Biochemist: This site on A-type ATP synthase subunit F, from the TACK group, mixes greasy side chains with acidic and basic ones. How does a nanobody cover the former while accommodating the latter?

The target is: MLEVEELKIVAIGDEDAVAGFKLAGVSEGKVAKTPEEVEAALKEAARDEEVAVVIITEDVASKAPSLLQELYLRPRPAIVEVPSKSGAVEEREDPIRELLRRAIGVEVSVG

The starting nanobody is: QVQLVESGGGLAKPGGSLRLSCVATGTDFDIFVKGWYRQAPGKDRELVAEISGGGVIDYADSVKGRFTISRDDAKNAVYLQMSDLKSEDTAVYYCNIIALLLEGGEIVAKSYWGQGTRVTVSS

The two are predicted to dock like this:
């Protein structure tokens, strides 16, 4: 018998990204732009045991590379990097990133 | 929207081997975490093996060196190769995944469990 449990998602990005993720149903967003803000947001999300998934835009993720590398070594939370509006062109093979782009209305327009 | 199909359980002798399989099907989803749990009679469900989104593998201490988890991302499948089976491995084994989905135009994260497949190890 298939059991299903809904889990908490946190989005991290600039103001526009967070607003877009919240409109798409993401329960919590953390606006972060400087390296210090990004590290603080990631640490806060990683401490919250209710958080199963962290969605972070690539431009913001690039500001905390060492911390993200460490978090990728943990079984939880799951970290999903998605393209920012300015940089996303190459990741057509990643279904979850494509799904998130559709939900927030950001189109990757490069072939 | 996601359906899990488990297979591969059955009866084994001590020292024997079994391979469990779990395949996820559906639309508009992607899997981040996949793993195997087990529940012996009268006990709580416990983690056996798990692959996280970054490819990090975690095993329960009781199965290290004997069990191997693997995956086939093209098929959305996860496998558990069980070797050197012991009577203590007798349990119902459950596939578990954590996925992101679109439901009604909204992004949701969900944990899904298989129906379970029984493994019995006895001489």
């Amino acid at each position: 018998m298939l059991e299903v449990e809904e889990l908490k998602i946190v989005a991290i990005g600039d103001e526009d990204a967070v607003a877009g993720f919240k409109l798409a149903g993401v329960s919590e967003g953390k606006v972060a732009k400087t390296p210090e803000e990004v590290e603080a947001a990631l640490k806060e999300a990683a401490r919250d045991e209710e958080v199963a998934v962290v969605i972070i835009t690539e431009d913001v993720a690039s500001k905390a590379p060492s911390l993200l590398q460490e978090l990728y070594l943990r079984p939880r939370p799951a970290i999903v990097e998605v393209p920012s509006k300015s940089g996303a062109v190459e990741e057509r093979e990643d279904p979850i990133r494509e799904l998130l782009r559709r939900a927030i209305g950001v189109e990757v327009s490069v072939g | 929207q996601v359906q899990l199909v488990e297979s591969g359980g059955g009866l084994a002798k001590p020292g024997g081997s079994l391979r469990l399989s779990c395949v996820a099907t559906g639309t508009d989803f992607d899997i981040f975490v996949k793993g195997w749990y087990r529940q012996a009679p009268g006990k709580d469900r416990e983690l056996v093996a798990e692959i996280s989104g970054g490819g990090v593998i975690d095993y329960a201490d009781s199965v290290k060196g004997r069990f191997t988890i693997s995956r086939d991302d093209a098929k959305n499948a996860v496998y558990l190769q069980m070797s050197d089976l012991k009577s203590e491995d007798t349990a119902v084994y459950y596939c578990n995944i954590i996925a992101l989905l679109l439901e009604g135009g909204e992004i949701v994260a969900k944990s899904y469990w298989g129906q379970g497949t029984r493994v019995t190890v006895s001489s």

Structural biologist: Initially, nanobody A109, S111 and W113 pair backbone to backbone with target L7, E5 and E3, while nanobody R45 and E50 form salt bridges with target E3 and R76. Numbering is sequential along each chain, rather than by antibody convention. All structures and binding changes here are computed, with no measurement to confirm them.

Biochemist: What does D30Y+L102A+Y112H do to the nanobody?

Structural biologist: The modelled interaction gets weaker. The original residues touch target P95, L99, A103 and V4. Alanine may sacrifice hydrophobic contact, but the mutant has no reliable placement to check that against.

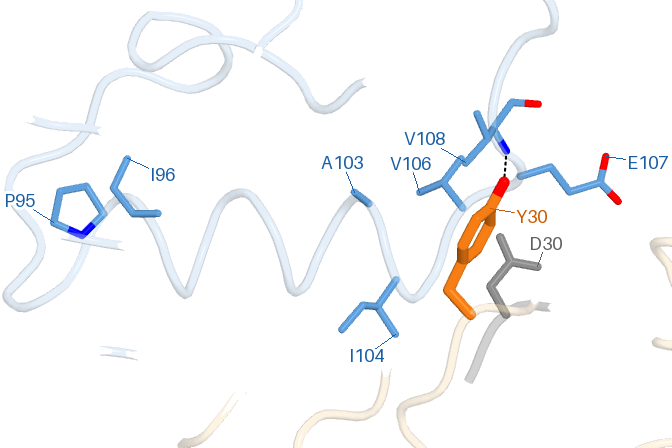
D30Y is shown near target P95 and I96, with the old side chain gray, the new one orange and target residues blue. The close-ups each come from a single predicted structure, whose polar contacts are dashed; a bond that most other predictions lack is treated as absent in the text.

Biochemist: And F32R+L102Y+A109G?

Structural biologist: A large predicted loss, with no trustworthy pose. Nanobody F32 originally meets target A78 and I96, where arginine's charge may be unwelcome. Glycine could also loosen the strand paired with target L7.

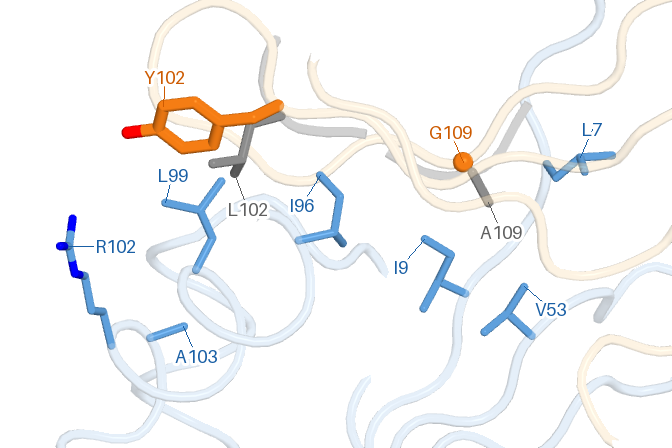
A109G and L102Y appear with target L7, I9, L99 and A103.

Biochemist: What about V33N+S52N+I107L?

Structural biologist: It is expected to help, and becomes the running best. Nanobody N52 adds a hydrogen bond to target P75's backbone, plausibly because its amide reaches farther than serine's hydroxyl. Nanobody L107 trades target A24 and A103 for I9 and R97, while N33 only grazes the target. The pose shifts, pairing nanobody D30 with target R101, so no single substitution earns the credit.

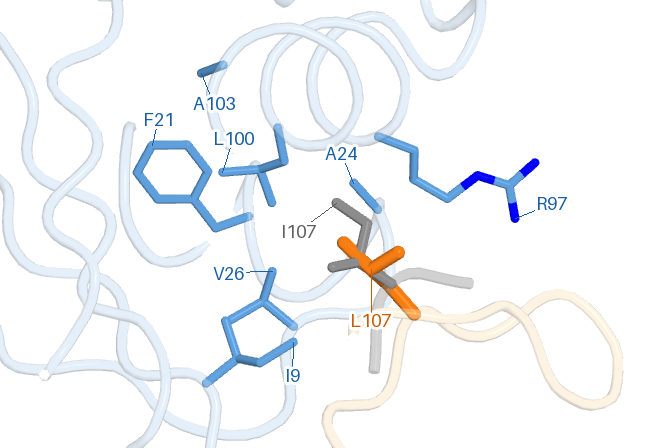
I107L is shown among target I9, A24, R97 and L100.

Biochemist: How does I31K+I98P+L107A compare?

Structural biologist: The modelled interaction gets much weaker, and the placement is uncertain. Alanine probably cannot replace leucine against target I9, R97 and L100, and proline may distort the backbone where nanobody I98 meets target L7 and R76.

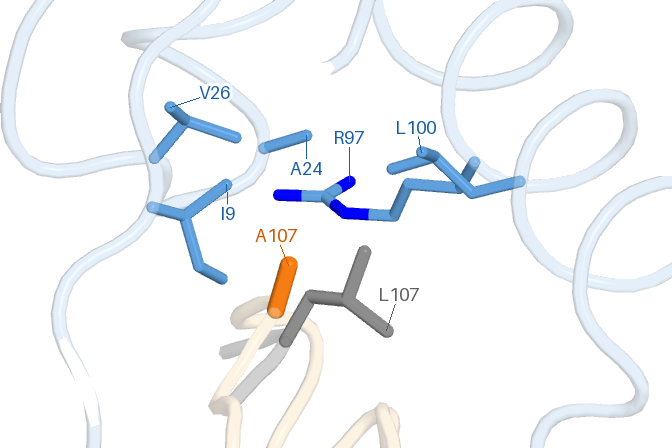
L107A appears beside target I9, R97 and L100.

Biochemist: And G54R+E106Q?

Structural biologist: A predicted gain, carried forward as the running best. Nanobody R54 brushes target I79, A103 and I104, where glycine has no steady partner. Nanobody position 106 swaps faint contact with target R97 for G25, V26 and E93. Such light touches don't explain the gain.

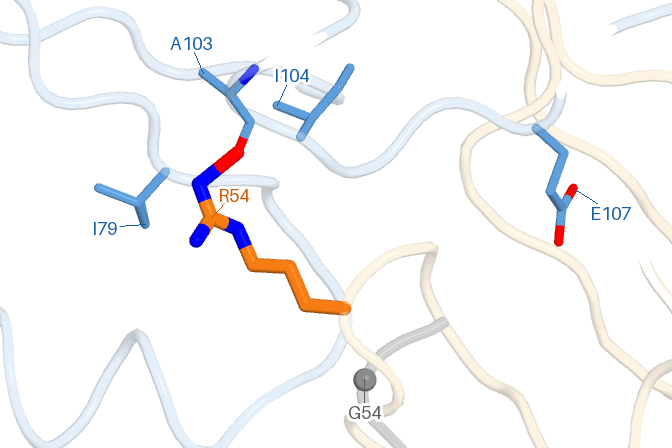
G54R is drawn with target I79, A103 and I104.

Biochemist: What happens with D30V+L102R?

Structural biologist: That is expected to hurt. Nanobody D30 now has salt bridges to target R97 and R101, which valine cannot make. Their removal may contribute, although nanobody R102 gains a hydrogen bond to target A24's backbone.

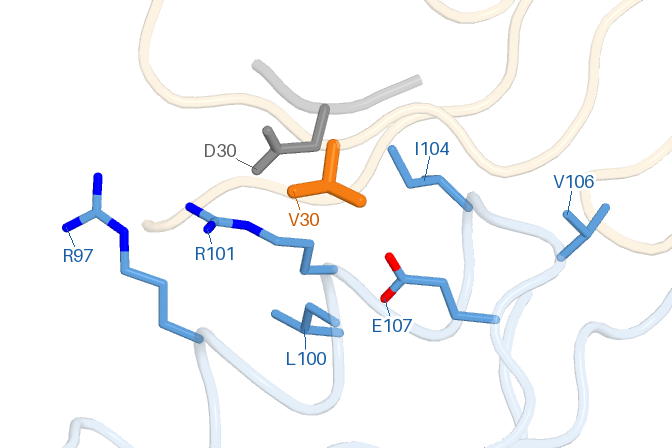
D30V is shown near target R97, R101 and I104.

Biochemist: And G26D+D30S+V56A?

Structural biologist: A predicted loss. Nanobody position 26 loses its hydrogen bond to target S109, and position 30 exchanges its salt bridges for hydrogen bonds to target P95 and I96. Nanobody A56 still touches target L73, R74 and P75. The pose also moves, blurring the cause.

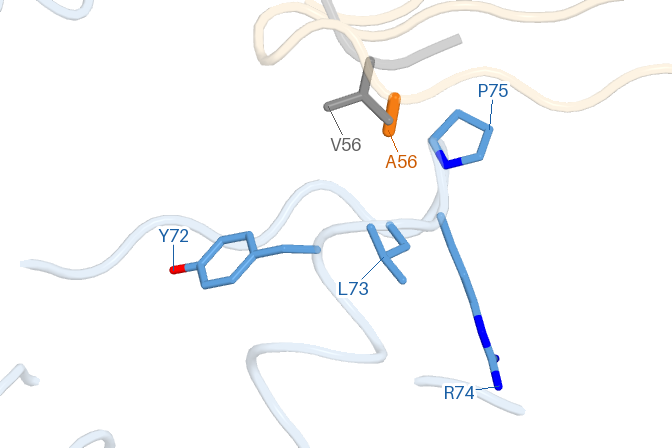
V56A appears against target L73, R74 and P75.

Biochemist: What of D28G+F32I+L102R?

Structural biologist: Predicted binding is about the same, so the running best stays. Nanobody F32 lies against target A52, V53, A78 and I104; isoleucine keeps I104 and adds V106, apparently an adequate hydrophobic substitute. Nanobody R102 gains a salt bridge to target D94, while position 28 remains peripheral.

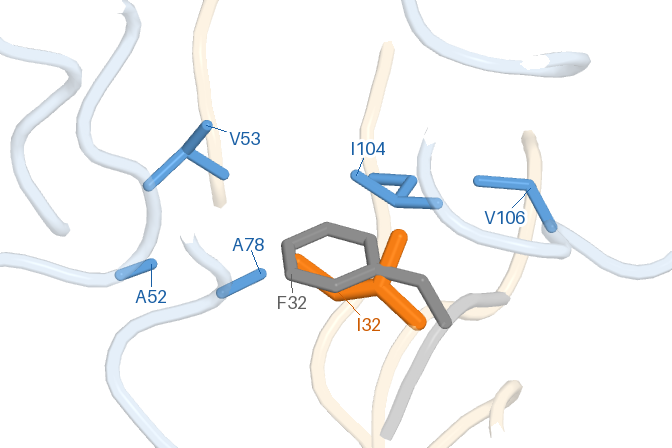
F32I is drawn among target A52, V53, A78 and I104.

Biochemist: How about D30V+F32I?

Structural biologist: The modelled interaction holds roughly steady. In a shifted pose, nanobody V30 finds target P95 and L99, and nanobody I32 finds target A52 and I96. New hydrophobic contacts may offset the missing salt bridges, which therefore don't look indispensable.

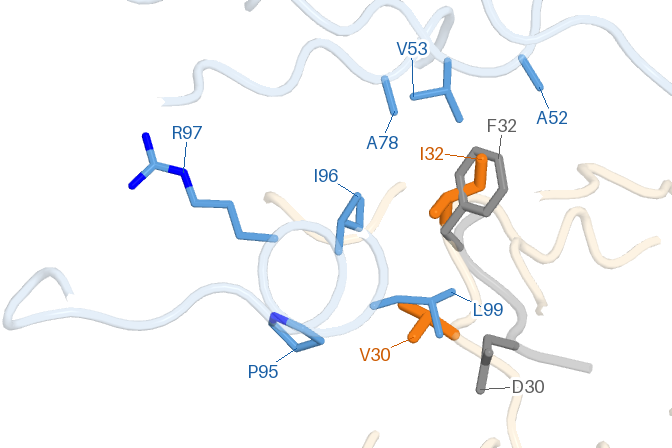
F32I and D30V appear with target A52, P95, I96 and L99.

Biochemist: And R54K+S111D?

Structural biologist: It is expected to hurt badly. Nanobody D111 keeps the backbone pairing with target E5 but brings two carboxylates together, and nanobody R45 loses its salt bridge to target E3. Repulsion is a plausible cause, though nanobody K54, newly hydrogen-bonded to target A103, cannot be excluded.

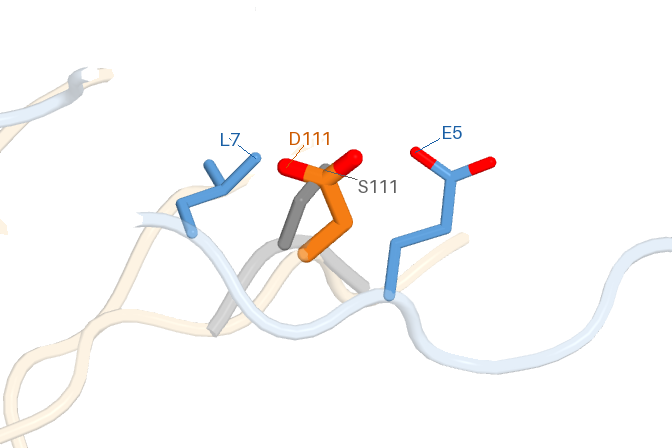
S111D is shown beside target E5 and L7.

Biochemist: What does F32I+L102R+K110R give?

Structural biologist: Essentially no predicted change. Nanobody I32 again meets target I104 and V106, while nanobody R102 and R110 add salt bridges to target D94 and E6. Such pairs may barely repay the cost of taking water away from their charges.

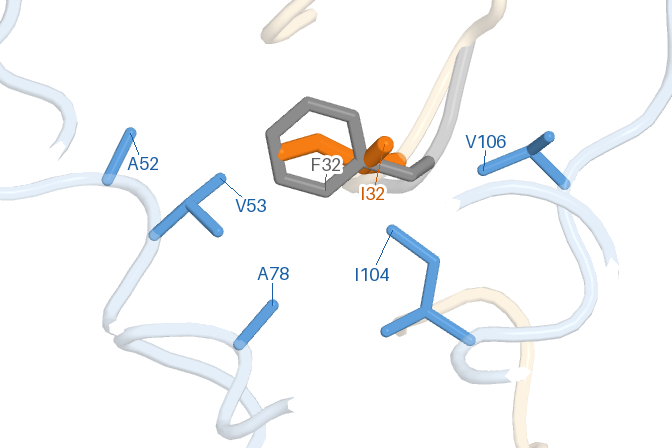
F32I appears near target A78, I104 and V106.

Biochemist: And E50R+L100K+V108W?

Structural biologist: The predicted loss is large, and no dependable pose emerges. Replacing nanobody E50 turns a salt bridge with target R76 into likely repulsion. Lysine puts charge where nanobody L100 meets the target's own L100, and tryptophan adds bulk beside target E6. Any of these could contribute.

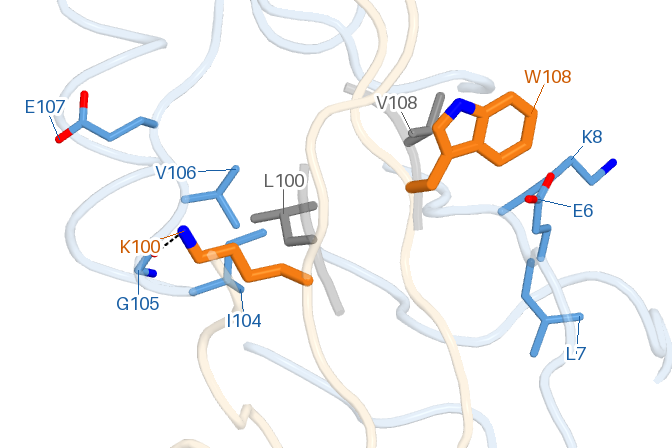
L100K and V108W are drawn with target E6, L7 and I104.

Biochemist: How does F32Y+L100Y+V108F fare?

Structural biologist: The modelled interaction becomes far weaker. Nanobody Y32 keeps target I104 but loses A52, V53 and A78, perhaps because its hydroxyl suits that nonpolar patch poorly. Nanobody Y100 now reaches target V53 and may compete for space, while nanobody F108 stays on target E6.

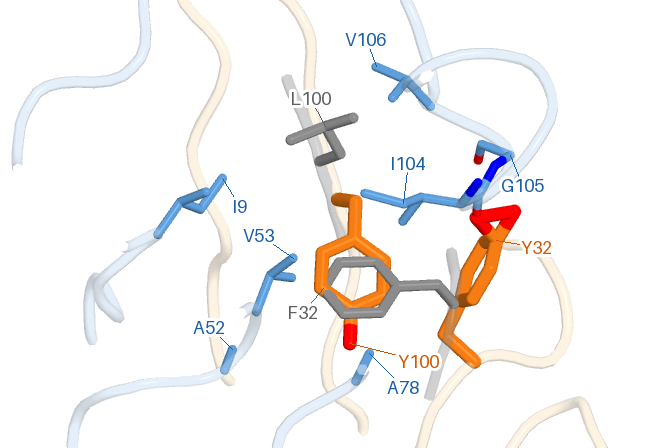
F32Y and L100Y appear among target A52, V53, A78 and I104.

Biochemist: And F32I+K110R?

Structural biologist: It is expected neither to help nor to hurt. Nanobody R110 keeps target V4 and adds the bridge to E6, while nanobody I32 touches only target I104. The similar result with L102R included suggests that substitution matters little in this background.

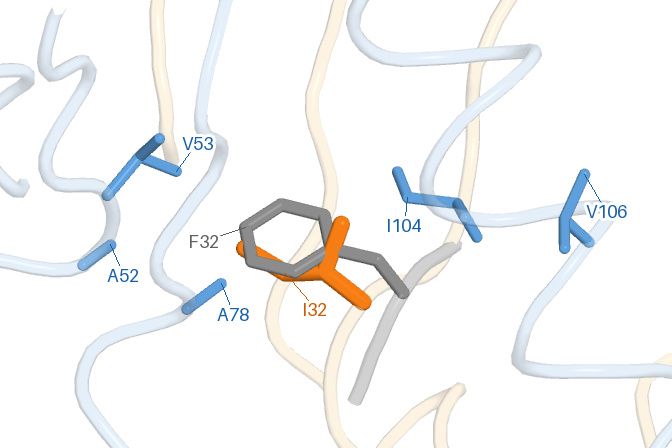
F32I is shown with target V53, A78 and I104.

Biochemist: What about T27E+F32V+A109L?

Structural biologist: A large predicted loss. Nanobody E27 loses contact with target G111, and nanobody V32 retains only target I104. Nanobody L109 keeps its backbone pairing and reaches target I9, A52 and V53, so extra contact is no guarantee. Crowding is possible, but the contacts don't settle it.

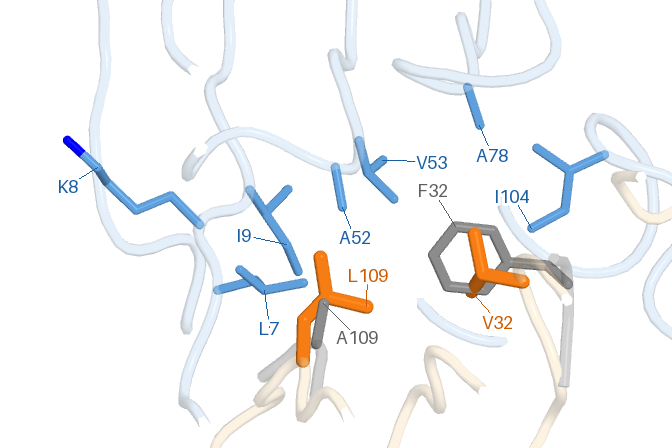
A109L and F32V are drawn near target L7, I9, V53 and I104.

Biochemist: And D30E+Y112L?

Structural biologist: The modelled interaction weakens. Despite keeping its charge, nanobody E30 leaves target R97 and R101 for P95, I96 and L99 as the pose moves. Nanobody L112 holds target V4 but loses L2, perhaps missing the broad aromatic ring.

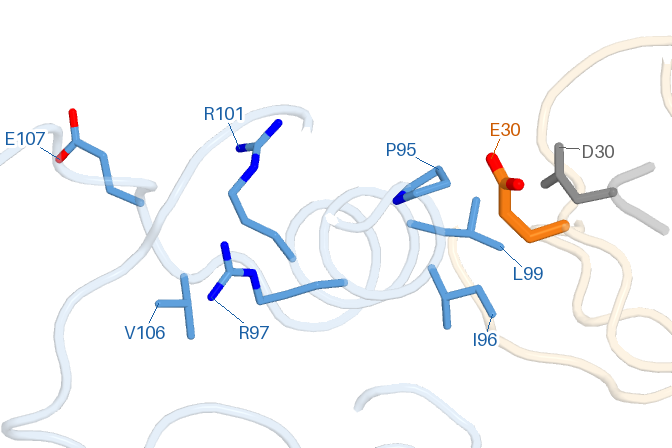
D30E appears with target P95, I96, R97 and R101.

Biochemist: What does N52I+G53Q+V108I do?

Structural biologist: It is expected to hurt greatly. The side chain of nanobody I52 cannot hydrogen-bond to target P75, Q53 only skims the target, and nanobody I108 loosens contact with target E6. The pose shifts, and nanobody N33 and Y37 lose target R76, suggesting a disturbed grip on that loop.

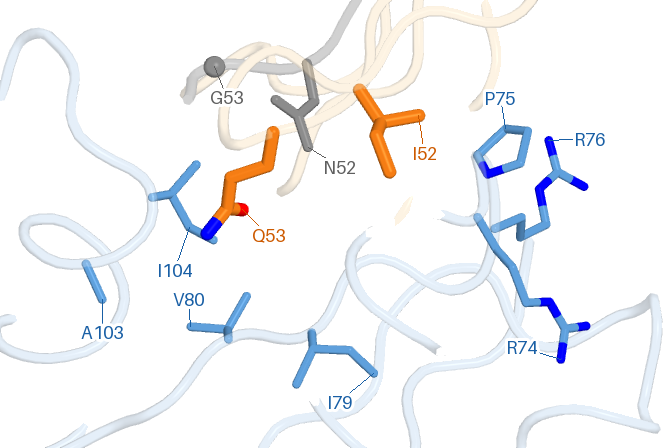
N52I and G53Q are shown beside target P75, R76 and I79.

Biochemist: Which design comes out best overall?

Structural biologist: The one carrying V33N+S52N+G54R+E106Q+I107L. It shows a large predicted gain over the start, with moderate confidence in its modelled interface.

Its sequence is: QVQLVESGGGLAKPGGSLRLSCVATGTDFDIFNKGWYRQAPGKDRELVAEINGRGVIDYADSVKGRFTISRDDAKNAVYLQMSDLKSEDTAVYYCNIIALLLEGGQLVAKSYWGQGTRVTVSS

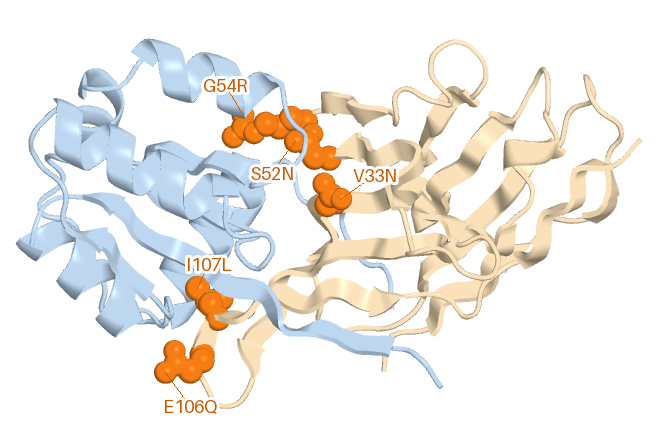
The whole final complex shows the target in pale blue and the nanobody in pale orange, with side chains that differ from the start as orange spheres.

Biochemist: So what does this target want from a binder?

Structural biologist: The predictions favor backbone pairing from nanobody A109, S111 and W113 to target L7, E5 and E3, flanked by nanobody Y112 on target L2 and V4 and basic R45 opposite target E3. At target P75 and R76, they favor a hydrogen-bonding amide at nanobody position 52 and an acid at 50.

They also favor hydrophobic side chains at nanobody positions 32, 98, 100 and 107, with phenylalanine or isoleucine at 32. Nanobody D30 suits target R97 and R101, though valine is tolerated alongside F32I. Extra salt bridges bring no clear predicted benefit.

Because the substitutions come in groups, the warnings are inferences: avoid acid beside target E5, positive charge facing target R76, and charged or hydroxyl-bearing side chains at nanobody positions 32 and 100.